The target is a pentatricopeptide repeat-containing protein from Pentapetalae.

Target sequence: MVDLFARAGCLEEAVNLIEEMPFQADSSLWSSILRGCTVHGDKNLGKKVAKRIIELDPVNSGAYVQLSNIFTNSREWERSLSVRKAMRDKQVKKNPGCSWG

Starting binder sequence: MSKKEEREELQKLFKKIIAKGRNLAINATSSGISPEEVISEFEKLSSYVRSQFSKYSSNPKAKYYLRLAEIMLKIHLFEVLSEKQ

In silico complex, binder last:
């Protein structure tokens, strides 16, 4: 039995390893994990990862969009609106490939 | 080689491996290769990764980077396979 599919436990382990890493992960590494969270439907970990990307790269429109979508899909409407407001307040330009959920 | 230089080489190797995994995922997603071929390509890359980090077996950080790299390869593999359904 080979691990042919990543499991939610692998995503959490990756986040823990990155947080203990002796150098700062760039937003690209975190973005790969965020895409994994989206594919697996791991909303709680996805929120954590998206917030981390925003801390590292406050103009990363993709992270704001993904975080807003997670809150919308979780019926957390006020939090979703707060994310969109934060994006606007930091004058983050929306990339054409991003969509509001 | 100094311990500082070895740490820098190990970090560069890790970043190189992460880039290879991401590029393989992009290419596999955009190509018509079968799920079985995708799995084979990621298994070959995993073997390469283990081989590269074995050069630093005396450095305790090497197995740390290896484990993280292996997890990232699994994440990429699953992402590609889910898109080929």
């Amino acid at each position: 039995m080979v691990d042919l599919f990543a499991r939610a436990g692998c995503l959490e382990e990756a986040v823990n390893l990155i947080e203990e890493m002796p150098f700062q992960a760039d937003s690209s590494l975190w973005s790969s994990i965020l895409r994994g969270c989206t594919v697996h439907g791991d909303k709680n970990l996805g929120k954590k990862v998206a917030k981390r990307i925003i801390e590292l790269d406050p103009v990363n429109s993709g992270a704001y969009v993904q975080l807003s979508n997670i809150f919308t899909n979780s019926r957390e409407w006020e939090r979703s609106l707060s994310v969109r407001k934060a994006m606007r307040d930091k004058q983050v330009k929306k990339n054409p490939g991003c969509s509001w959920g | 080689m100094s311990k500082k230089e070895e740490r820098e080489e190990l970090q560069k190797l890790f970043k190189k491996i992460i880039a290879k995994g991401r590029n393989l995922a992009i290419n596999a997603t955009s190509s018509g290769i079968s799920p079985e071929e995708v799995i084979s390509e990621f298994e070959k890359l995993s073997s390469y990764v283990r081989s590269q980090f074995s050069k630093y077996s005396s450095n305790p950080k090497a197995k740390y980077y290896l484990r993280l790299a292996e997890i990232m390869l699994k994440i990429h593999l699953f992402e590609v396979l889910s898109e080929k359904q």

Nothing here is measured: all structures and all effects on binding are a model's predictions.

## Variant 1

Problem: Assume L68I is introduced into the binder. Is binding predicted to drop?

Solution: Yes, it is predicted to drop. L68, in the binder's third helix, rests against target A14, L17 and I18. With isoleucine, the complex cannot be modelled confidently. Branching closer to the backbone may suit this hydrophobic patch less well. The starting design remains the baseline.

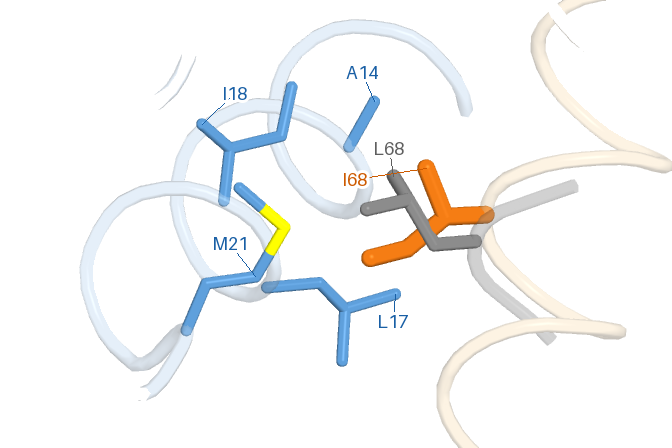
L68I beside target A14, L17, I18 and M21, with the old side chain gray, the new one orange and target residues blue. Each close-up shows one of several predicted models, with close polar atoms joined by dashes; the discussion ignores those that don't recur across predictions.

## Variant 2

Problem: Any binding benefit from Y65N+L68M?

Solution: None; the pair is a large predicted liability. Binder Y65 normally lies against target F23, near the patch that L68 covers. The variant has no reliable pose, and either the small polar asparagine or the flexible methionine could be responsible.

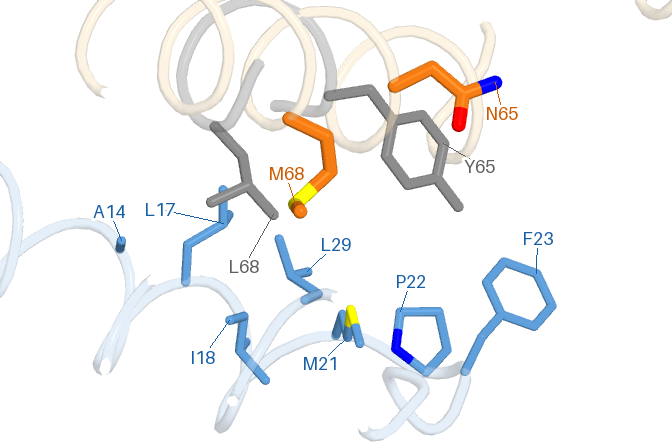
Y65N+L68M near target A14, L17, I18 and F23.

## Variant 3

Problem: If you tried V49G+Y65L, what outcome would you anticipate?

Solution: A predicted improvement. Binder L65 keeps the tyrosine's contact with target F23 and adds M21, both nonpolar loop residues. Position 49, in the second helix, makes no lasting target contact as valine or glycine. Neither substitution can be credited alone, and both enter the baseline.

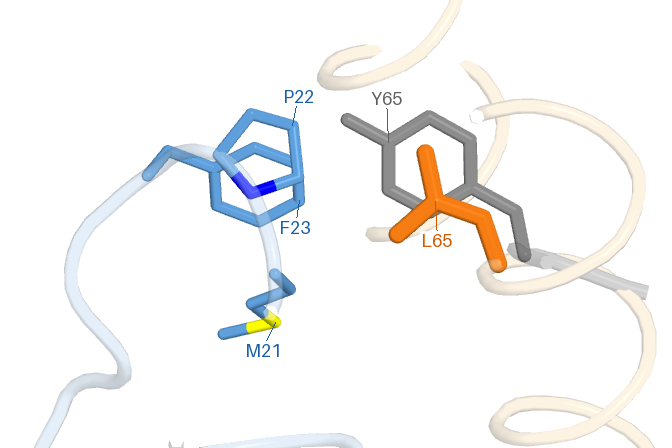
Y65L at target M21, P22 and F23.

## Variant 4

Problem: I'm worried I71M might wreck binding. Should I be?

Solution: Binding is indeed predicted to worsen. Binder I71, in the third helix, touches target E13 and A14. Methionine also reaches C10, and binder Y64 gains contacts, but L65 loses target M21. These changes do not clearly explain the decline.

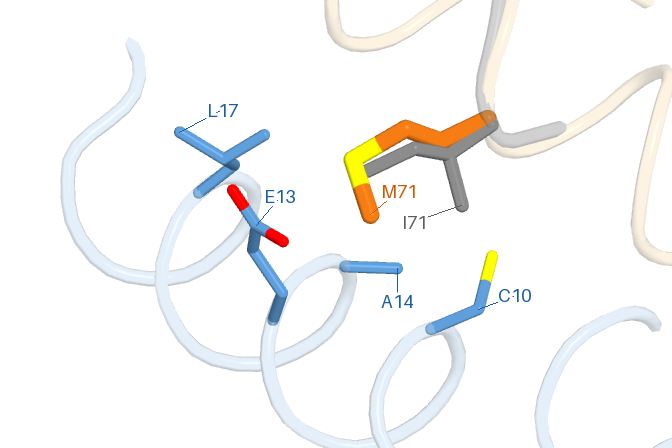
I71M among target C10, E13, A14 and L17.

## Variant 5

Problem: Does Q11K+L65F leave binding unchanged?

Solution: No, predicted binding goes down. Both positions keep their partners: K11, in the first helix, touches target F23, and F65 touches M21 and F23. However, binder R22 loses its hydrogen bond to target S28, and binder L68 loses target L17, suggesting a poorer fit elsewhere.

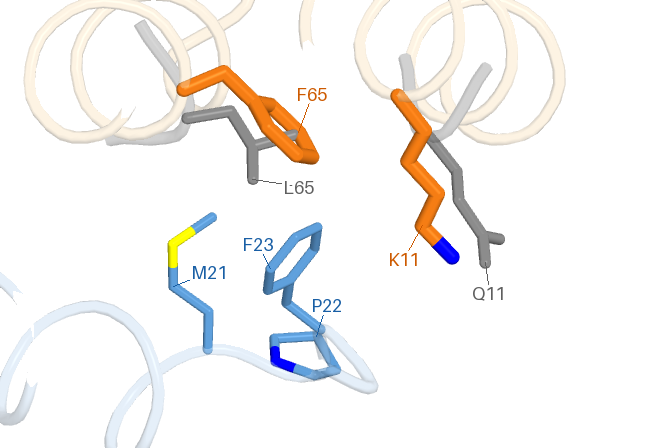
Q11K+L65F around target M21, P22 and F23.

## Variant 6

Problem: I'm tempted to drop F14Y+L81A from the panel. Would I miss a better binder?

Solution: No, drop it; predicted binding declines. Binder F14, in the first helix, lies against target F23 and L29, whereas tyrosine meets L29 and S32. Near the binder's end, alanine gives up L81's contact with target V2. The pose shifts, and binder R22 loses its bond to target S28 and approaches the like-charged target R35. Lost packing and repulsion may both contribute.

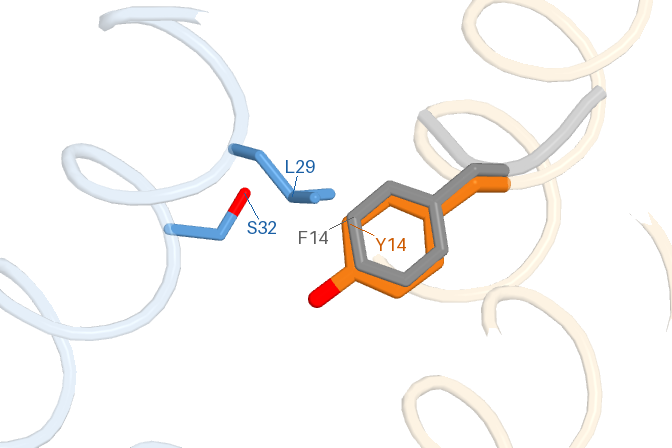
F14Y near target L29 and S32, with the old binder laid onto the new pose.

## Variant 7

Problem: Assume Q11V is introduced. Is binding predicted to drop?

Solution: Yes, the model predicts a drop. Valine touches target F23 as glutamine does, while binder I75 gains target I33 and binder L65 loses target M21. The contacts offer no clear cause, though valine's low helix propensity could matter.

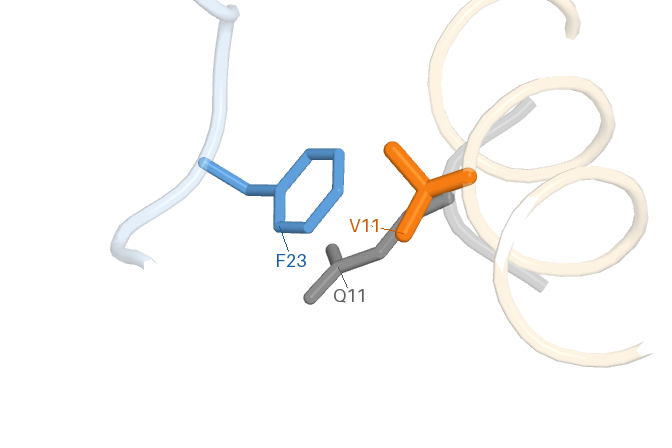
Q11V beside target F23.

## Variant 8

Problem: Any binding benefit from K74W+E79Q?

Solution: None; this third-helix pair is a predicted liability. Binder position 74 trades target F5 for C10, and neutral Q79 only grazes target R35, with which E79 forms a salt bridge. Losing that bridge with no packing in its place may hurt, but so may the bulky tryptophan.

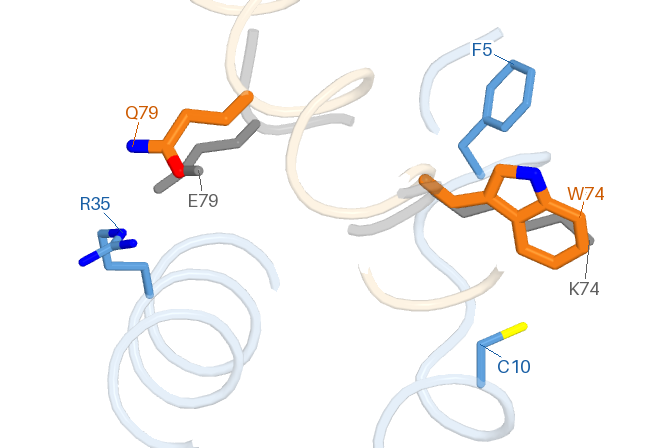
K74W+E79Q with target F5, C10 and R35.

## Variant 9

Problem: If you tried Y64A+L68F, what would you anticipate?

Solution: A large predicted decline. Binder Y64 leans on target L17, which alanine hardly reaches. F68 keeps leucine's partners and adds target M21, L29 and I33. The wider contact does not rescue the pair, perhaps because the ring crowds the site or because the tyrosine matters more.

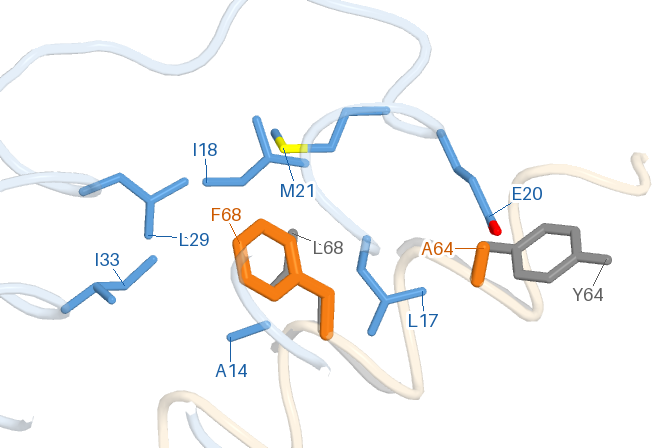
Y64A+L68F against target A14, L17, I18, M21, L29 and I33.

## Variant 10

Problem: I'm worried L65H+M72I might wreck binding. Should I be?

Solution: Yes, binding is predicted to worsen sharply. The more polar H65 keeps target F23 but loses M21. Binder M72, in the third helix, spans target L29 and I33, while the shorter isoleucine reaches only L29. Both losses thin the hydrophobic packing, a plausible cause.

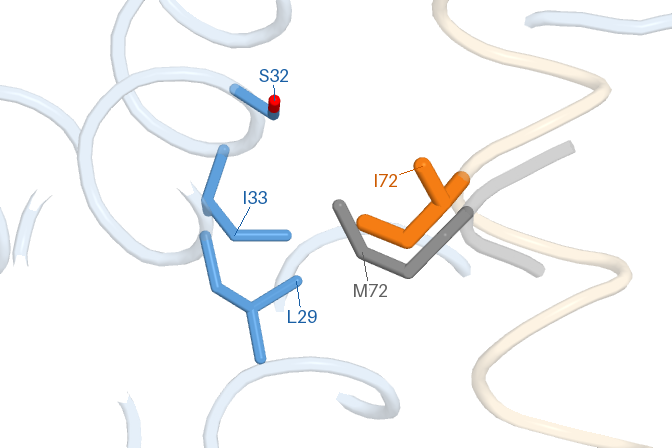
M72I near target L29, S32 and I33.

## Variant 11

Problem: Does Q11E+R67E leave binding unchanged?

Solution: No, predicted binding falls steeply, and no dependable pose emerges. In the baseline, binder Q11 touches target F23, and binder R67 touches target L17 and forms a salt bridge with E13. Glutamate at 67 would face a like charge, a likely problem, although Q11E may contribute.

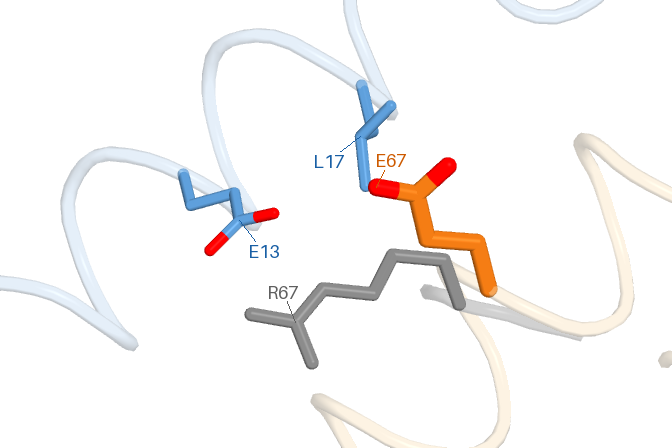
R67E beside target E13 and L17.

## Variant 12

Problem: I'm tempted to drop K61L from the panel. Would I miss a better binder?

Solution: Yes, keep it; it is predicted to bind better. At the start of the third helix, leucine touches target P22 as lysine does. Binder Y64 now hydrogen-bonds to the backbone of target L17 and M21 and rests on M21, although binder F14, L65 and R67 shed contacts. A nonpolar neighbor for the proline may help seat Y64. K61L joins the baseline.

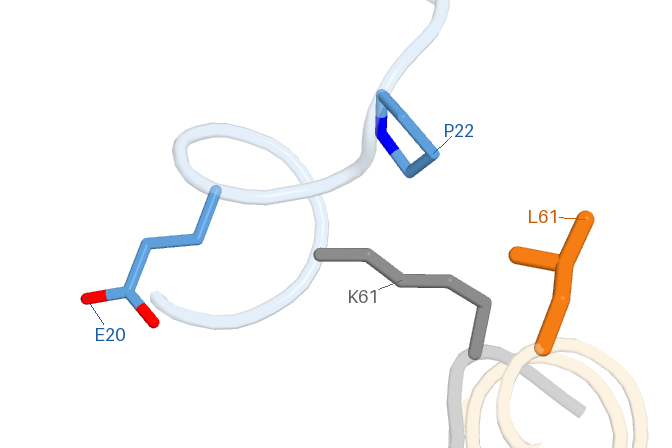
K61L near target E20 and P22.

## Variant 13

Problem: Assume E79M+S82W is introduced. Is binding predicted to drop?

Solution: No, it is predicted to stay about level. Binder M79 gives up the salt bridge but still lies along target R35 and adds V39. W82 also rests on V39, which serine only brushes. The new packing may offset the lost charge pair. The baseline stands.

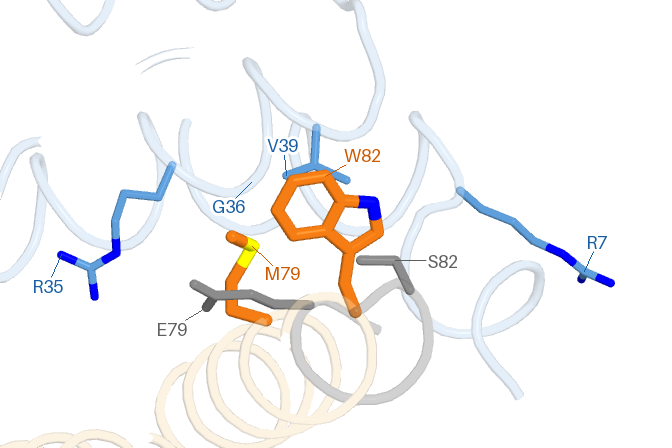
E79M+S82W around target R7, R35, G36 and V39.

## Variant 14

Problem: Any binding benefit from R22E+K74L?

Solution: None; the model predicts a liability. Binder position 22, in the first helix, only skims target S28 and S32 with either charge. L74 loses lysine's contact with target C10, as does neighboring binder I75, which may account for the decline.

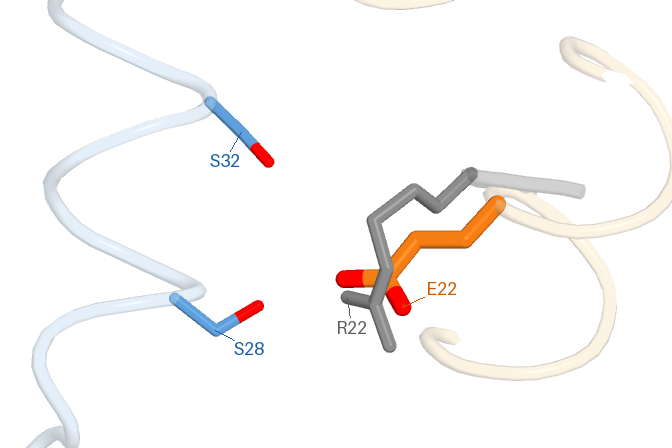
R22E near target S28 and S32.

## Variant 15

Problem: If you tried L65Y, what would you anticipate?

Solution: A large predicted decline. Restoring the binder's original tyrosine adds target M21 to its F23 contact, and binder R67 regains target L17. Farther along the helix, however, binder K74 and I75 both lose target C10. The larger ring may seat this helix differently, though the contacts hardly explain so large a fall.

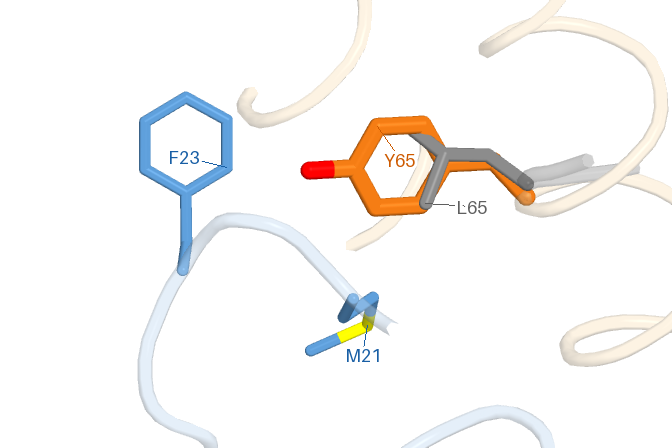
L65Y against target M21 and F23.

## Variant 16

Problem: I'm worried K15R might wreck binding. Should I be?

Solution: No, the prediction leaves binding about the same. Binder K15, in the first helix, has no persistent target contact in this baseline, and arginine keeps the charge while just grazing target F23. The baseline retains lysine.

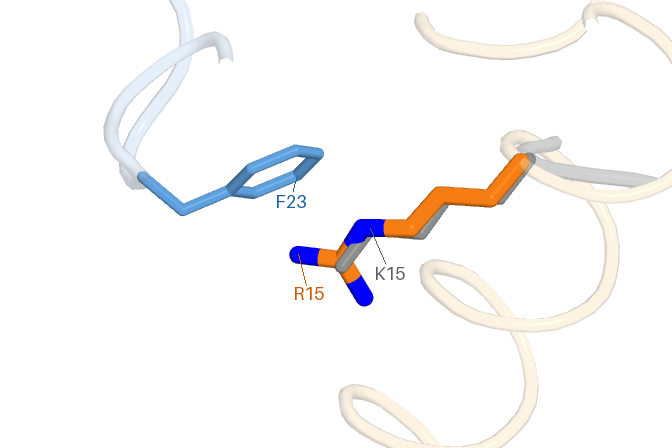
K15R beside target F23.

## Variant 17

Problem: Does L65Y+E79V leave binding unchanged?

Solution: No, predicted binding goes up. Binder V79 exchanges the salt bridge for packing against target R35 and V39. Y65 extends from target F23 to M21 and P22, though binder L61 loses P22. Binder F14 gains target M21 and F23, and binder K15 gains F23.

Since L65Y alone fares far worse on the same baseline, E79V makes the difference, perhaps by settling the helix so that the tyrosine fits. Valine is untested alongside L65. Both substitutions enter the baseline.

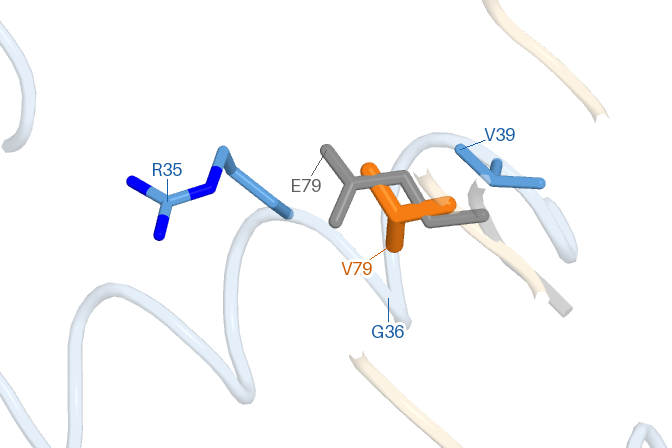
E79V against target R35, G36 and V39.

## Variant 18

Problem: I'm tempted to drop K74L+I75S from the panel. Would I miss a better binder?

Solution: No, drop it; predicted binding declines heavily. L74 reaches target L4, where lysine makes no stable contact. S75 replaces isoleucine's packing against target L11 with a hydrogen bond to the backbone of target S32. Binder F14 loses target M21, and binder F78 moves from target V2 to L4. The new bond may be poor compensation for lost hydrophobic contact, though neither substitution is tested alone.

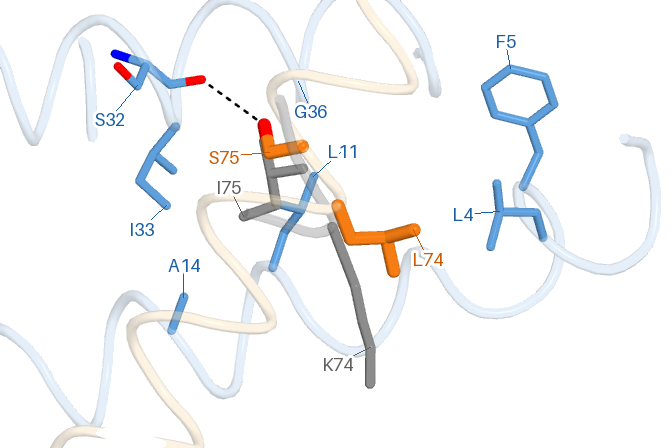
K74L+I75S among target L4, L11, S32 and I33.

## What the predictions favor

The best design overall is variant 17, carrying V49G, K61L and E79V, with position 65 back to tyrosine. It is predicted to bind far better than the starting design, and its interface is modelled with confidence.

Final binder sequence: MSKKEEREELQKLFKKIIAKGRNLAINATSSGISPEEVISEFEKLSSYGRSQFSKYSSNPLAKYYLRLAEIMLKIHLFVVLSEKQ

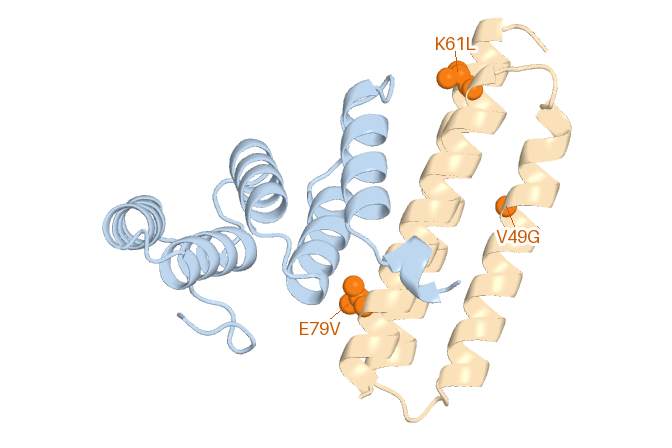
The final complex, with the target pale blue, the binder pale orange and side chains that differ from the start as orange spheres.

The predictions favor a largely hydrophobic face on the binder's third helix: L68 against target A14, L17 and I18, I71 against C10, E13 and A14, M72 across L29 and I33, and I75 on L11. Binder Y64 supplies hydrogen bonds to the target backbone at L17 and M21, and positively charged binder R67 pairs with target E13.

The target's M21–F23 loop favors nonpolar company, from binder F14 and Y65, with Q11 and K15 flanking it. Leucine is preferred to lysine at binder position 61. Tyrosine at 65 depends on context and does best with valine at 79, where packing against target R35 and V39 can replace the salt bridge.

The predictions argue against isoleucine at binder position 68, methionine at 71 and valine at 11. With less certainty, because these come in pairs, they also discourage shrinking Y64, shortening M72, reversing the charge at 67, replacing K74 with a hydrophobic residue, and putting asparagine or histidine at 65 or serine at 75.